The target is the nucleotide-binding protein Chy400_2003 from Chloroflexus aurantiacus.

Target sequence: MPAENSFDIVSDFDQQELVNAVDQTLREVQTRYDLKDAGVTITLTKTELIIEADSEMSLRSVRDVLETKALRRKLSLKIFDYGKPTDASGGRVRQVVTLRRGIDSELAKKLSKMIRDRFPKVQPRIQGDSLRVAGKSRDELQAVIAFLREREGEIPVPLQMTNYR

Starting minibinder sequence: NEEARREALDILQATLNIIRLERKKYERRASRSGSARRAAERLDALSRAVLQPFAQADDIIDYLDQIEERRNQ

Here is the predicted structure of the unmutated complex.
Amino acid sequence: MPAENSFDIVSDFDQQELVNAVDQTLREVQTRYDLKDAGVTITLTKTELIIEADSEMSLRSVRDVLETKALRRKLSLKIFDYGKPTDASGGRVRQVVTLRRGIDSELAKKLSKMIRDRFPKVQPRIQGDSLRVAGKSRDELQAVIAFLREREGEIPVPLQMTNYR
Amino acid sequence: NEEARREALDILQATLNIIRLERKKYERRASRSGSARRAAERLDALSRAVLQPFAQADDIIDYLDQIEERRNQ
Repeated sequence: MPAENSFDIVSDFDQQELVNAVDQTLREVQTRYDLKDAGVTITLTKTELIIEADSEMSLRSVRDVLETKALRRKLSLKIFDYGKPTDASGGRVRQVVTLRRGIDSELAKKLSKMIRDRFPKVQPRIQGDSLRVAGKSRDELQAVIAFLREREGEIPVPLQMTNYR
Repeated sequence: NEEARREALDILQATLNIIRLERKKYERRASRSGSARRAAERLDALSRAVLQPFAQADDIIDYLDQIEERRNQ
């Protein structure tokens, strides 16, 4: 459509930067007096982080360090979906942290409604784990971006805009 | 703005580290003292409160830039 403009809304993060943040976390934990003997391990995959430690208090301390390292690497803390700590062998505690990647169908419906309610001439369309936003005015599409940025505290995942046409 | 962002994150990290070390002092006594356990719990809650504004931002650089623009009008 030559008379229409669009962009995509996605939610992603750089996995290598998260690997680096985890490595920095483990190095700090190994040198800190109050954490070095807590038996901390962090296992990272593309979909989750698993943290083990000697107590819930140590686990929370490791989480604080991890989040600081993630921020230094420009990662949004919204990517971390913390599960409840559970018991592990040897009196240890374990916490699974699911990594938030992509826009699920419930969030896509919420974002679509937010956009259409404020910008009735703009057409958001769900495309798998992303959202395409189309309209006739580039200025109006920029206003959509600004609107979402203002409301980022209400949105549970980090958003990126890409694929501008 | 890169230097300002780095300084803000350095201060954040130093603040969290101070809270953590103070919390550890009370953790040692928490099994024997309810007041020490409550102090450790309050310091843990303070750490989360310090991190909360950053947890709501998609991009910490952009968040800090927006604050700076508002102050400059």

All structures and binding outcomes here are computed rather than measured.

## Variant 1: Leu16

Leu16, on the binder's first helix, only grazes target Thr68. What happens on swapping leucine 16 to phenylalanine?

Prediction: The variant is expected to be a weaker binder, and the starting design remains the current lead. No reliable pose emerges, so it is only a guess that the ring is too bulky here.

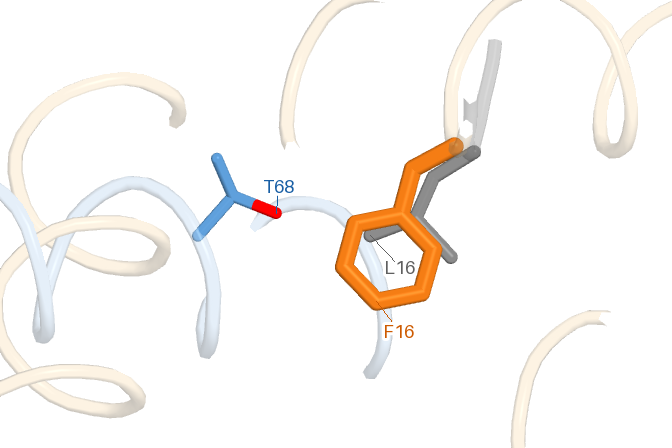
Leucine 16 to phenylalanine, overlaid on the earlier pose near target Thr68, with the old side chain gray, the new one orange and target residues blue. Throughout, dashed lines are the polar contacts of just the one model drawn; the text follows the consensus of the predictions, so the two can differ.

## Variant 2: Ala4 and Lys24

On the binder's first helix, Ala4 makes no steady contact and Lys24 rests against target Asp34. What follows from alanine 4 to valine with lysine 24 to tyrosine?

Prediction: The pair is computed to be favorable and gives a new lead. Val4 makes no steady contact either, while Tyr24 lies against target Tyr33 and Asp34. The ring's broader contact with this loop is the likelier cause, though neither swap is tested alone.

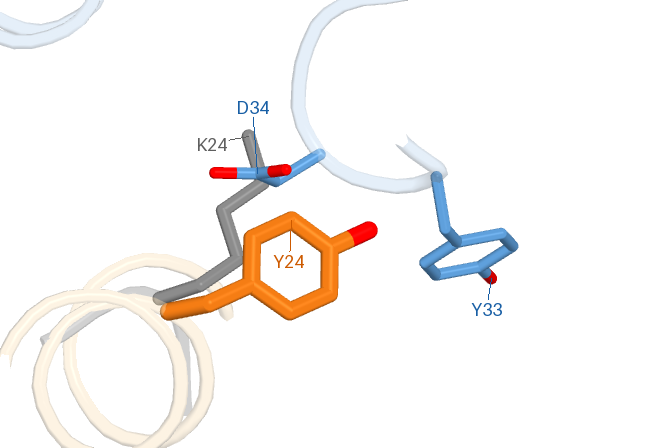
Lysine 24 to tyrosine, beside target Tyr33 and Asp34.

## Variant 3: Arg6

Arg6, on the binder's first helix, just brushes target Arg72. Does reversing its charge, arginine 6 to glutamate, matter?

Prediction: The swap is computed to be about neutral and is not kept. Glu6 forms a salt bridge with target Arg72, and binder Leu21 gains contact with target Tyr33. Perhaps the bridge adds little because binder Asp10 already pairs with that arginine.

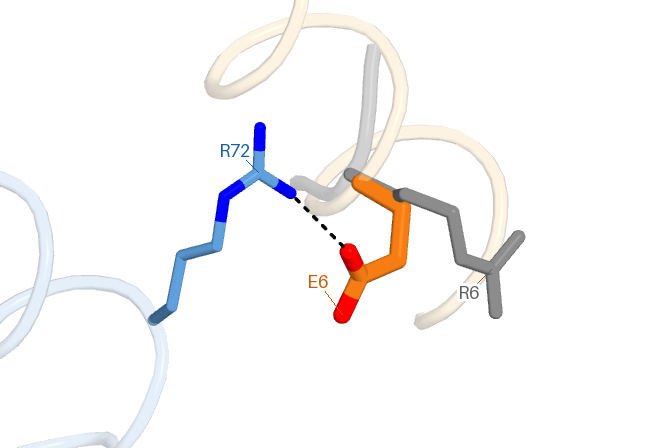
Arginine 6 to glutamate, with target Arg72.

## Variant 4: Asp10 and Asp58

Binder Asp10 pairs with target Arg72. On the second helix, binder Asp58 pairs with target Lys78, touches Glu152 and Pro158, and hydrogen-bonds to the Leu159 backbone. How do aspartate 10 to glutamate and aspartate 58 to glutamate fare together?

Prediction: This variant is expected to be a much weaker binder and is dropped. It cannot be placed reliably on the target. Both charges are preserved, which suggests that the extra length is at fault at one site or both.

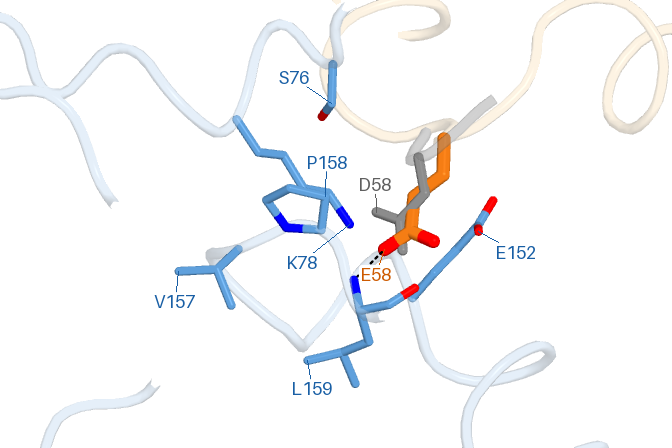
Aspartate 58 to glutamate, near target Lys78, Glu152, Pro158 and Leu159.

## Variant 5: Arg28, Arg48 and Ala55

Binder Arg28 and Arg48, one on each helix, have no steady partners, while Ala55 sits against target Leu77. What comes of arginine 28 to histidine, arginine 48 to proline and alanine 55 to leucine?

Prediction: The set is computed to be strongly unfavorable, so the current lead stands. There is no trustworthy pose to inspect. Proline may disrupt the second helix, but the other swaps could contribute.

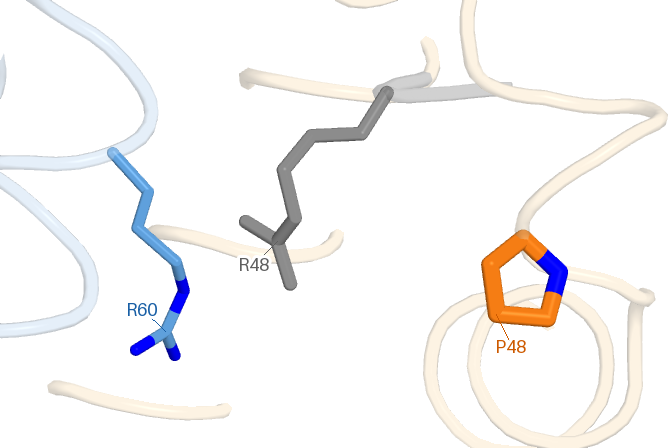
Arginine 48 to proline, overlaid on the earlier pose near target Arg60.

## Variant 6: Gln13, Arg20 and Asp58

Binder Gln13 touches target Thr68 and hydrogen-bonds to Arg72. Binder Arg20 and Asp58 each sit near a like charge, target Arg32 and Glu152 respectively. What do glutamine 13 to glutamate, arginine 20 to leucine and aspartate 58 to asparagine do?

Prediction: The result is expected to be a stronger binder, and all three swaps carry forward. Glu13 keeps the threonine contact and forms salt bridges with target Lys69 and Arg72. Leu20 settles against target Arg32, Ser61 and Asp64, and Asn58 hydrogen-bonds to target Lys78 and Glu152. Binder Ser47 also gains a hydrogen bond to target Asp64. Better charge matching plausibly helps, although no single swap can take the credit.

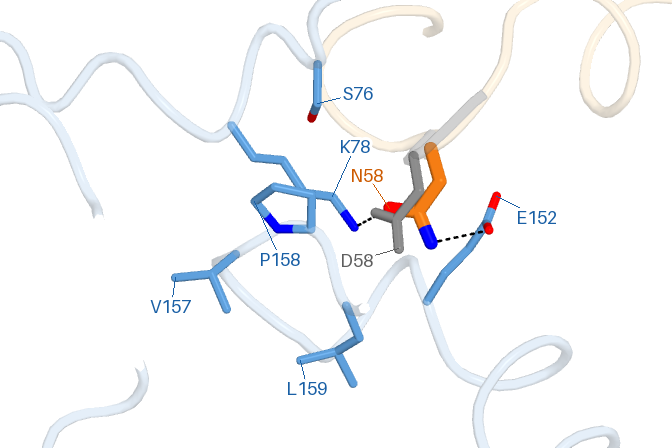
Aspartate 58 to asparagine, near target Ser76, Lys78, Glu152 and Leu159.

## Variant 7: Leu12 and Arg48

Binder Leu12 lightly touches target Leu71, and binder Arg48 skims target Arg60. What is the effect of leucine 12 to tryptophan with arginine 48 to glutamate?

Prediction: A much weaker binder is expected, and neither swap is kept. With the pose uncertain, crowding by tryptophan and repulsion between glutamate and the target's acidic residues are both only possibilities.

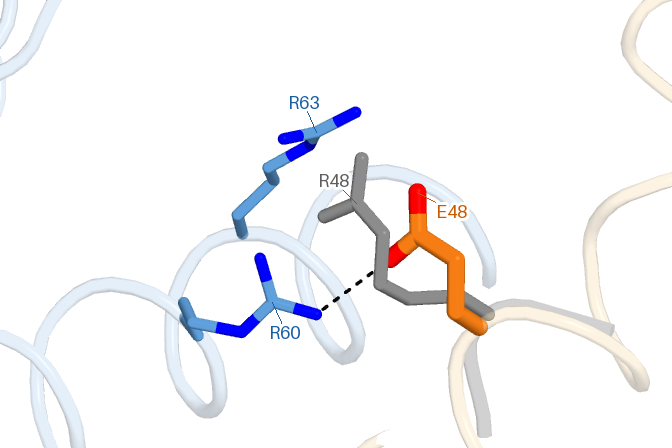
Arginine 48 to glutamate, with target Arg60 and Arg63.

## Variant 8: Leu16

In the current lead, binder Leu16 still makes only glancing contact with target Thr68. How does leucine 16 to phenylalanine behave in this background?

Prediction: The swap is computed to be strongly unfavorable and is set aside. Phe16 does press against target Thr68, and new salt bridges appear elsewhere. However, binder Leu20 loses target Arg32 and Ser61, and binder Ser47 loses its bond to target Asp64. The ring seems to gain its contact by disturbing the surrounding fit.

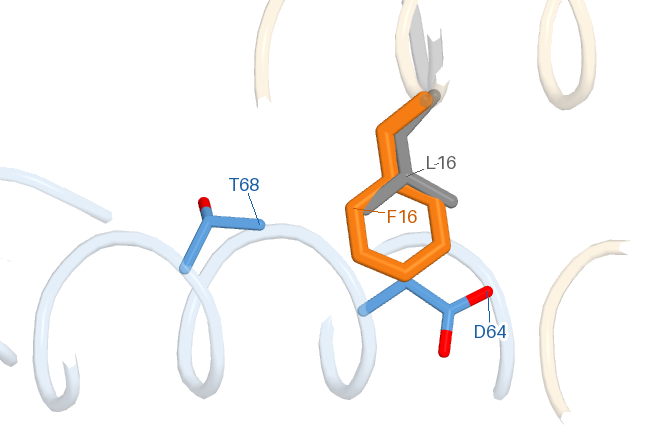
Leucine 16 to phenylalanine, with target Asp64 and Thr68.

## Variant 9: Ala57

Ala57, on the binder's second helix, lies just within reach of target Ser76, Lys78 and Glu152. What does alanine 57 to valine bring?

Prediction: The variant is expected to be a weaker binder, leaving the current lead in place. Val57 finds no steady partner, and neighboring Asn58 loses its hydrogen bonds to target Lys78 and Glu152. The branched side chain may nudge this stretch of helix out of position.

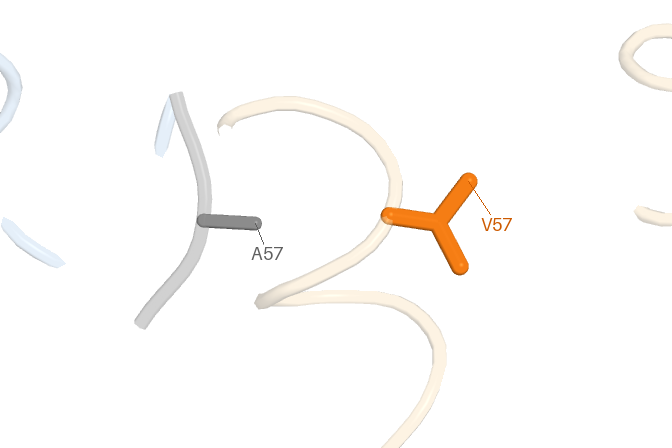
Alanine 57 to valine, with the old binder overlaid on the new pose and no target residue near enough to draw.

## Variant 10: Glu2 and Arg23

On the first helix, binder Glu2 pairs with target Lys74. Binder Arg23 touches target Met57 and hydrogen-bonds to Ser61, near the like charge of Arg60. What about glutamate 2 to tryptophan with arginine 23 to tryptophan?

Prediction: Together they are computed to be highly unfavorable and are discarded. No dependable pose results. Trading two polar interactions for bulky rings may be the cost, with each swap's share unknown.

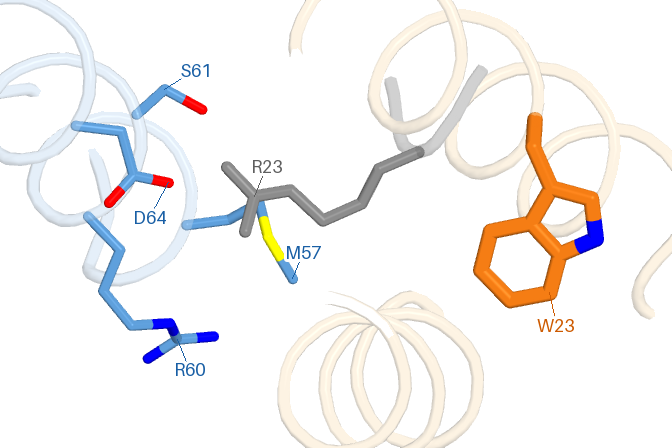
Arginine 23 to tryptophan, overlaid on the earlier pose near target Met57, Arg60, Ser61 and Asp64.

## Variant 11: Glu13, Asn17 and Tyr24

Binder Glu13 bridges target Lys69 and Arg72, binder Asn17 hydrogen-bonds to target Arg32, and binder Tyr24 covers target Tyr33 and Asp34. Where do glutamate 13 to asparagine, asparagine 17 to aspartate and tyrosine 24 to leucine take the design?

Prediction: It is expected to be a weaker binder, so the current lead stays. Asn13 touches target Thr68 but has no salt bridges, and Asp17 loses the hydrogen bond and sits near negatively charged target Glu28. Leu24 keeps both loop contacts, which points tentatively to the two charge changes.

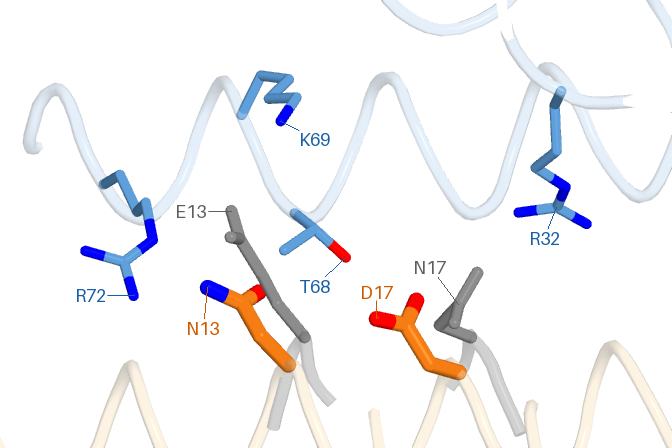
Glutamate 13 to asparagine and asparagine 17 to aspartate, with target Arg32, Thr68, Lys69 and Arg72.

## Variant 12: Leu9

Leu9, on the binder's first helix, nestles against target Leu71 and Arg72. How does leucine 9 to glutamate compare?

Prediction: The swap is computed to be unfavorable and is not adopted. Glu9 gains a salt bridge to target Arg72 but loses Leu71, and binder Arg5 and Asn58 lose hydrogen bonds. Nonpolar packing here appears to be worth more than another charge pair.

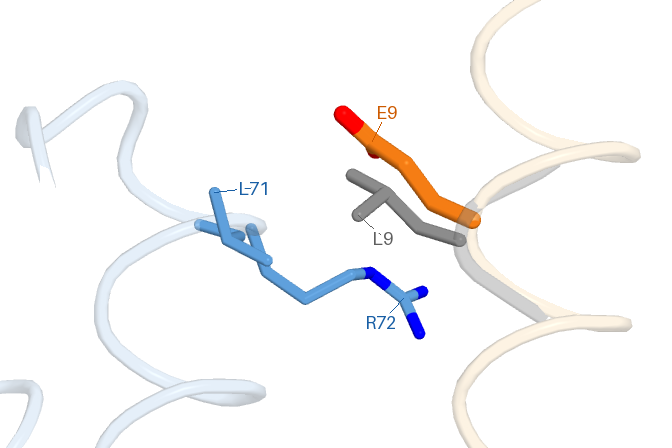
Leucine 9 to glutamate, with target Leu71 and Arg72.

## Variant 13: Glu13

Binder Glu13 reaches target Thr68, Lys69 and Arg72. Does shortening it, glutamate 13 to aspartate, make a difference?

Prediction: Binding is expected to be about the same, and the current lead keeps glutamate. Of those contacts, Asp13 retains only the salt bridge to target Arg72, suggesting that this pairing matters more than side-chain length.

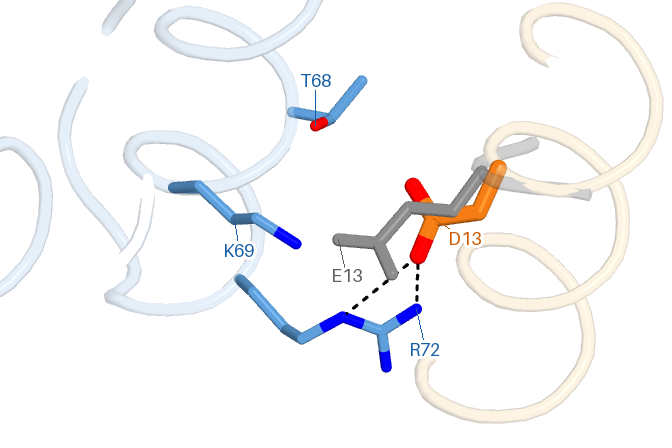
Glutamate 13 to aspartate, with target Thr68, Lys69 and Arg72.

## Variant 14: Leu9, Arg23 and Phe54

Binder Leu9 and Phe54 meet target Leu71 from different helices, while binder Arg23 contacts target Met57 and Ser61. What results from leucine 9 to tyrosine, arginine 23 to isoleucine and phenylalanine 54 to methionine?

Prediction: This combination is expected to be a far weaker binder and is dropped. Its placement is too uncertain for contacts to explain the loss.

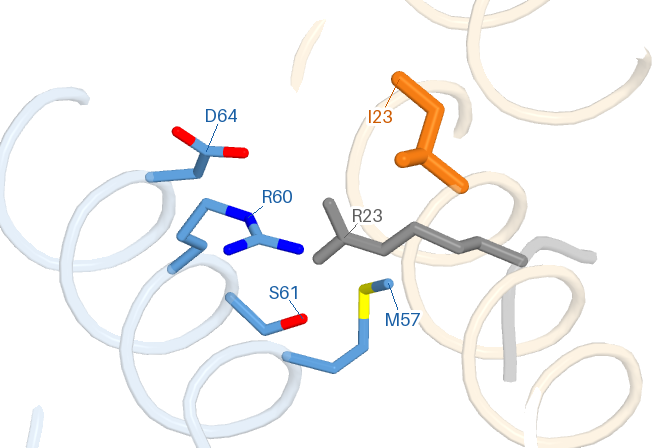
Arginine 23 to isoleucine, overlaid on the earlier pose near target Met57, Arg60, Ser61 and Asp64.

## Variant 15: Leu21 and Arg23

On the first helix, binder Leu21 leans on target Asp34, and binder Arg23 hydrogen-bonds to target Ser61. How does the design respond to leucine 21 to arginine with arginine 23 to valine?

Prediction: The pair is computed to be strongly unfavorable, yields no reliable pose and is not kept. Every variant replacing binder Arg23 fares badly, hinting that its long polar side chain matters, but each also carries other swaps.

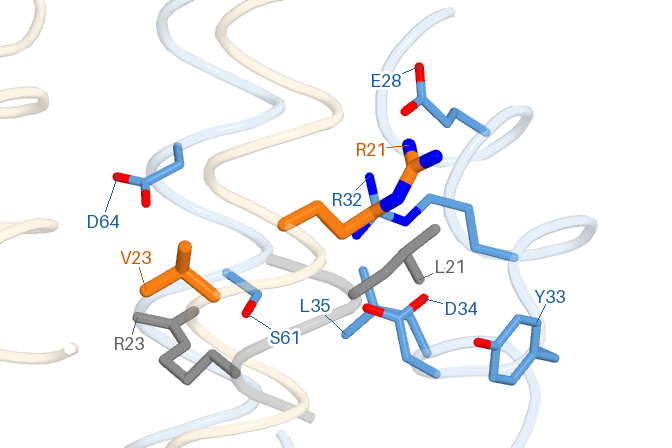
Leucine 21 to arginine and arginine 23 to valine, overlaid on the earlier pose near target Arg32, Tyr33, Asp34, Ser61 and Asp64.

## Variant 16: Leu12 and Leu16

Binder Leu12 and Leu16, a helical turn apart, only brush target Leu71 and Thr68 respectively. What happens with leucine 12 to tyrosine and leucine 16 to glutamine?

Prediction: The variant is expected to be a much weaker binder, and the current lead holds. No credible pose is available to explain why. These leucines might support the binder's own helix packing, which more polar residues could upset.

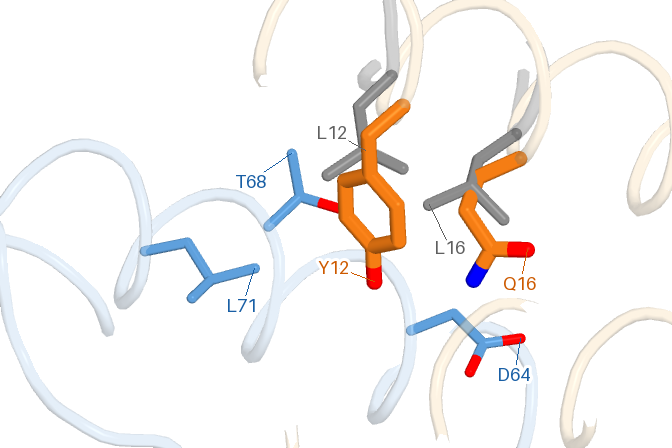
Leucine 12 to tyrosine and leucine 16 to glutamine, with target Asp64, Thr68 and Leu71.

## Variant 17: Leu21

Binder Leu21 lies against Asp34 in a target loop. What does trimming it, leucine 21 to alanine, do?

Prediction: The swap is computed to be strongly favorable, and this variant becomes the current lead. Ala21 merely grazes target Tyr33, and the pose shifts. Binder Arg48 now rests on target Arg63 and forms salt bridges with target Asp64 and Glu67. Meanwhile, binder Phe54 leaves target Leu71, and binder Asn58 loses its bond to target Lys78. Removing bulk beside the loop probably lets the binder seat more favorably overall.

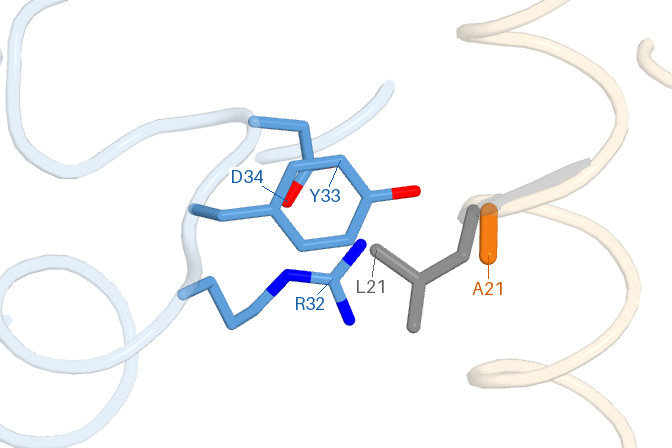
Leucine 21 to alanine, with target Arg32, Tyr33 and Asp34.

## Variant 18: Leu20

Binder Leu20 sits among target Arg32, Ser61 and Asp64. What follows from leucine 20 to methionine?

Prediction: The variant is expected to be a stronger binder and takes over as the current lead. Met20 keeps all three contacts and adds target Val65, although binder Leu51 loses touch with target Asp64. The longer, unbranched side chain likely reaches nonpolar surface that leucine misses.

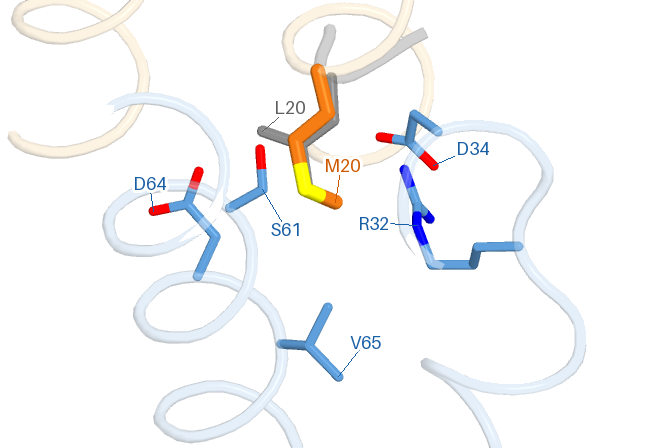
Leucine 20 to methionine, with target Arg32, Asp34, Ser61, Asp64 and Val65.

## The design and its interface

Variant 18 is the best overall and is expected to be a much stronger binder than the start. It carries Glu13, Met20, Ala21, Tyr24 and Asn58.

Final sequence: NEEVRREALDILEATLNIIMAERYKYERRASRSGSARRAAERLDALSRAVLQPFAQANDIIDYLDQIEERRNQ

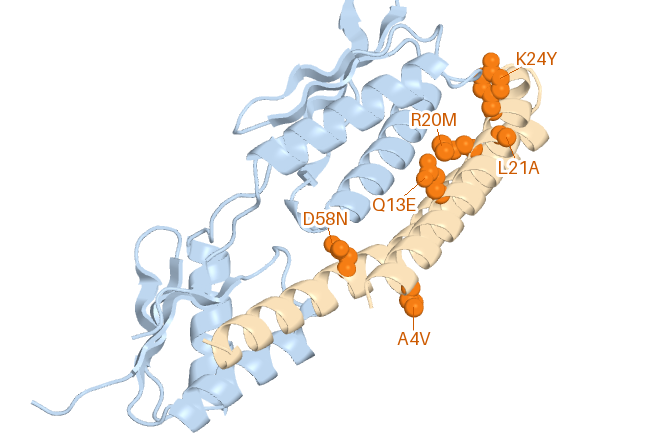
The whole final complex, with the target pale blue, the binder pale orange and side chains that differ from the start as orange spheres.

On the binder's first helix, the predictions favor leucine at 9 against target Leu71, and acidic residues at 10 and 13 facing target Arg72. They favor a flexible nonpolar side chain at 20 that reaches target Val65, and a small residue at 21. Binder Asn17, Arg23 and Tyr24 meet target Arg32, Ser61 and Tyr33 respectively, though the support for keeping them comes from combined swaps.

On the second helix, the favored design has Arg48 paired with target Asp64 and Glu67, a small alanine at 57 and a neutral asparagine at 58. Binder Asp44 and Asp59 add modelled salt bridges to target Arg60 and Lys78, and binder Tyr63 and Ile67 cover target Ile145, but these positions are untested.

The predictions argue against phenylalanine at binder position 16, valine at 57 and glutamate at 9. Less directly, they discourage replacing binder Leu12, Arg23 or Arg48, or lengthening the acids at 10 and 58 together. They favor an added contact only when the surrounding fit largely survives it.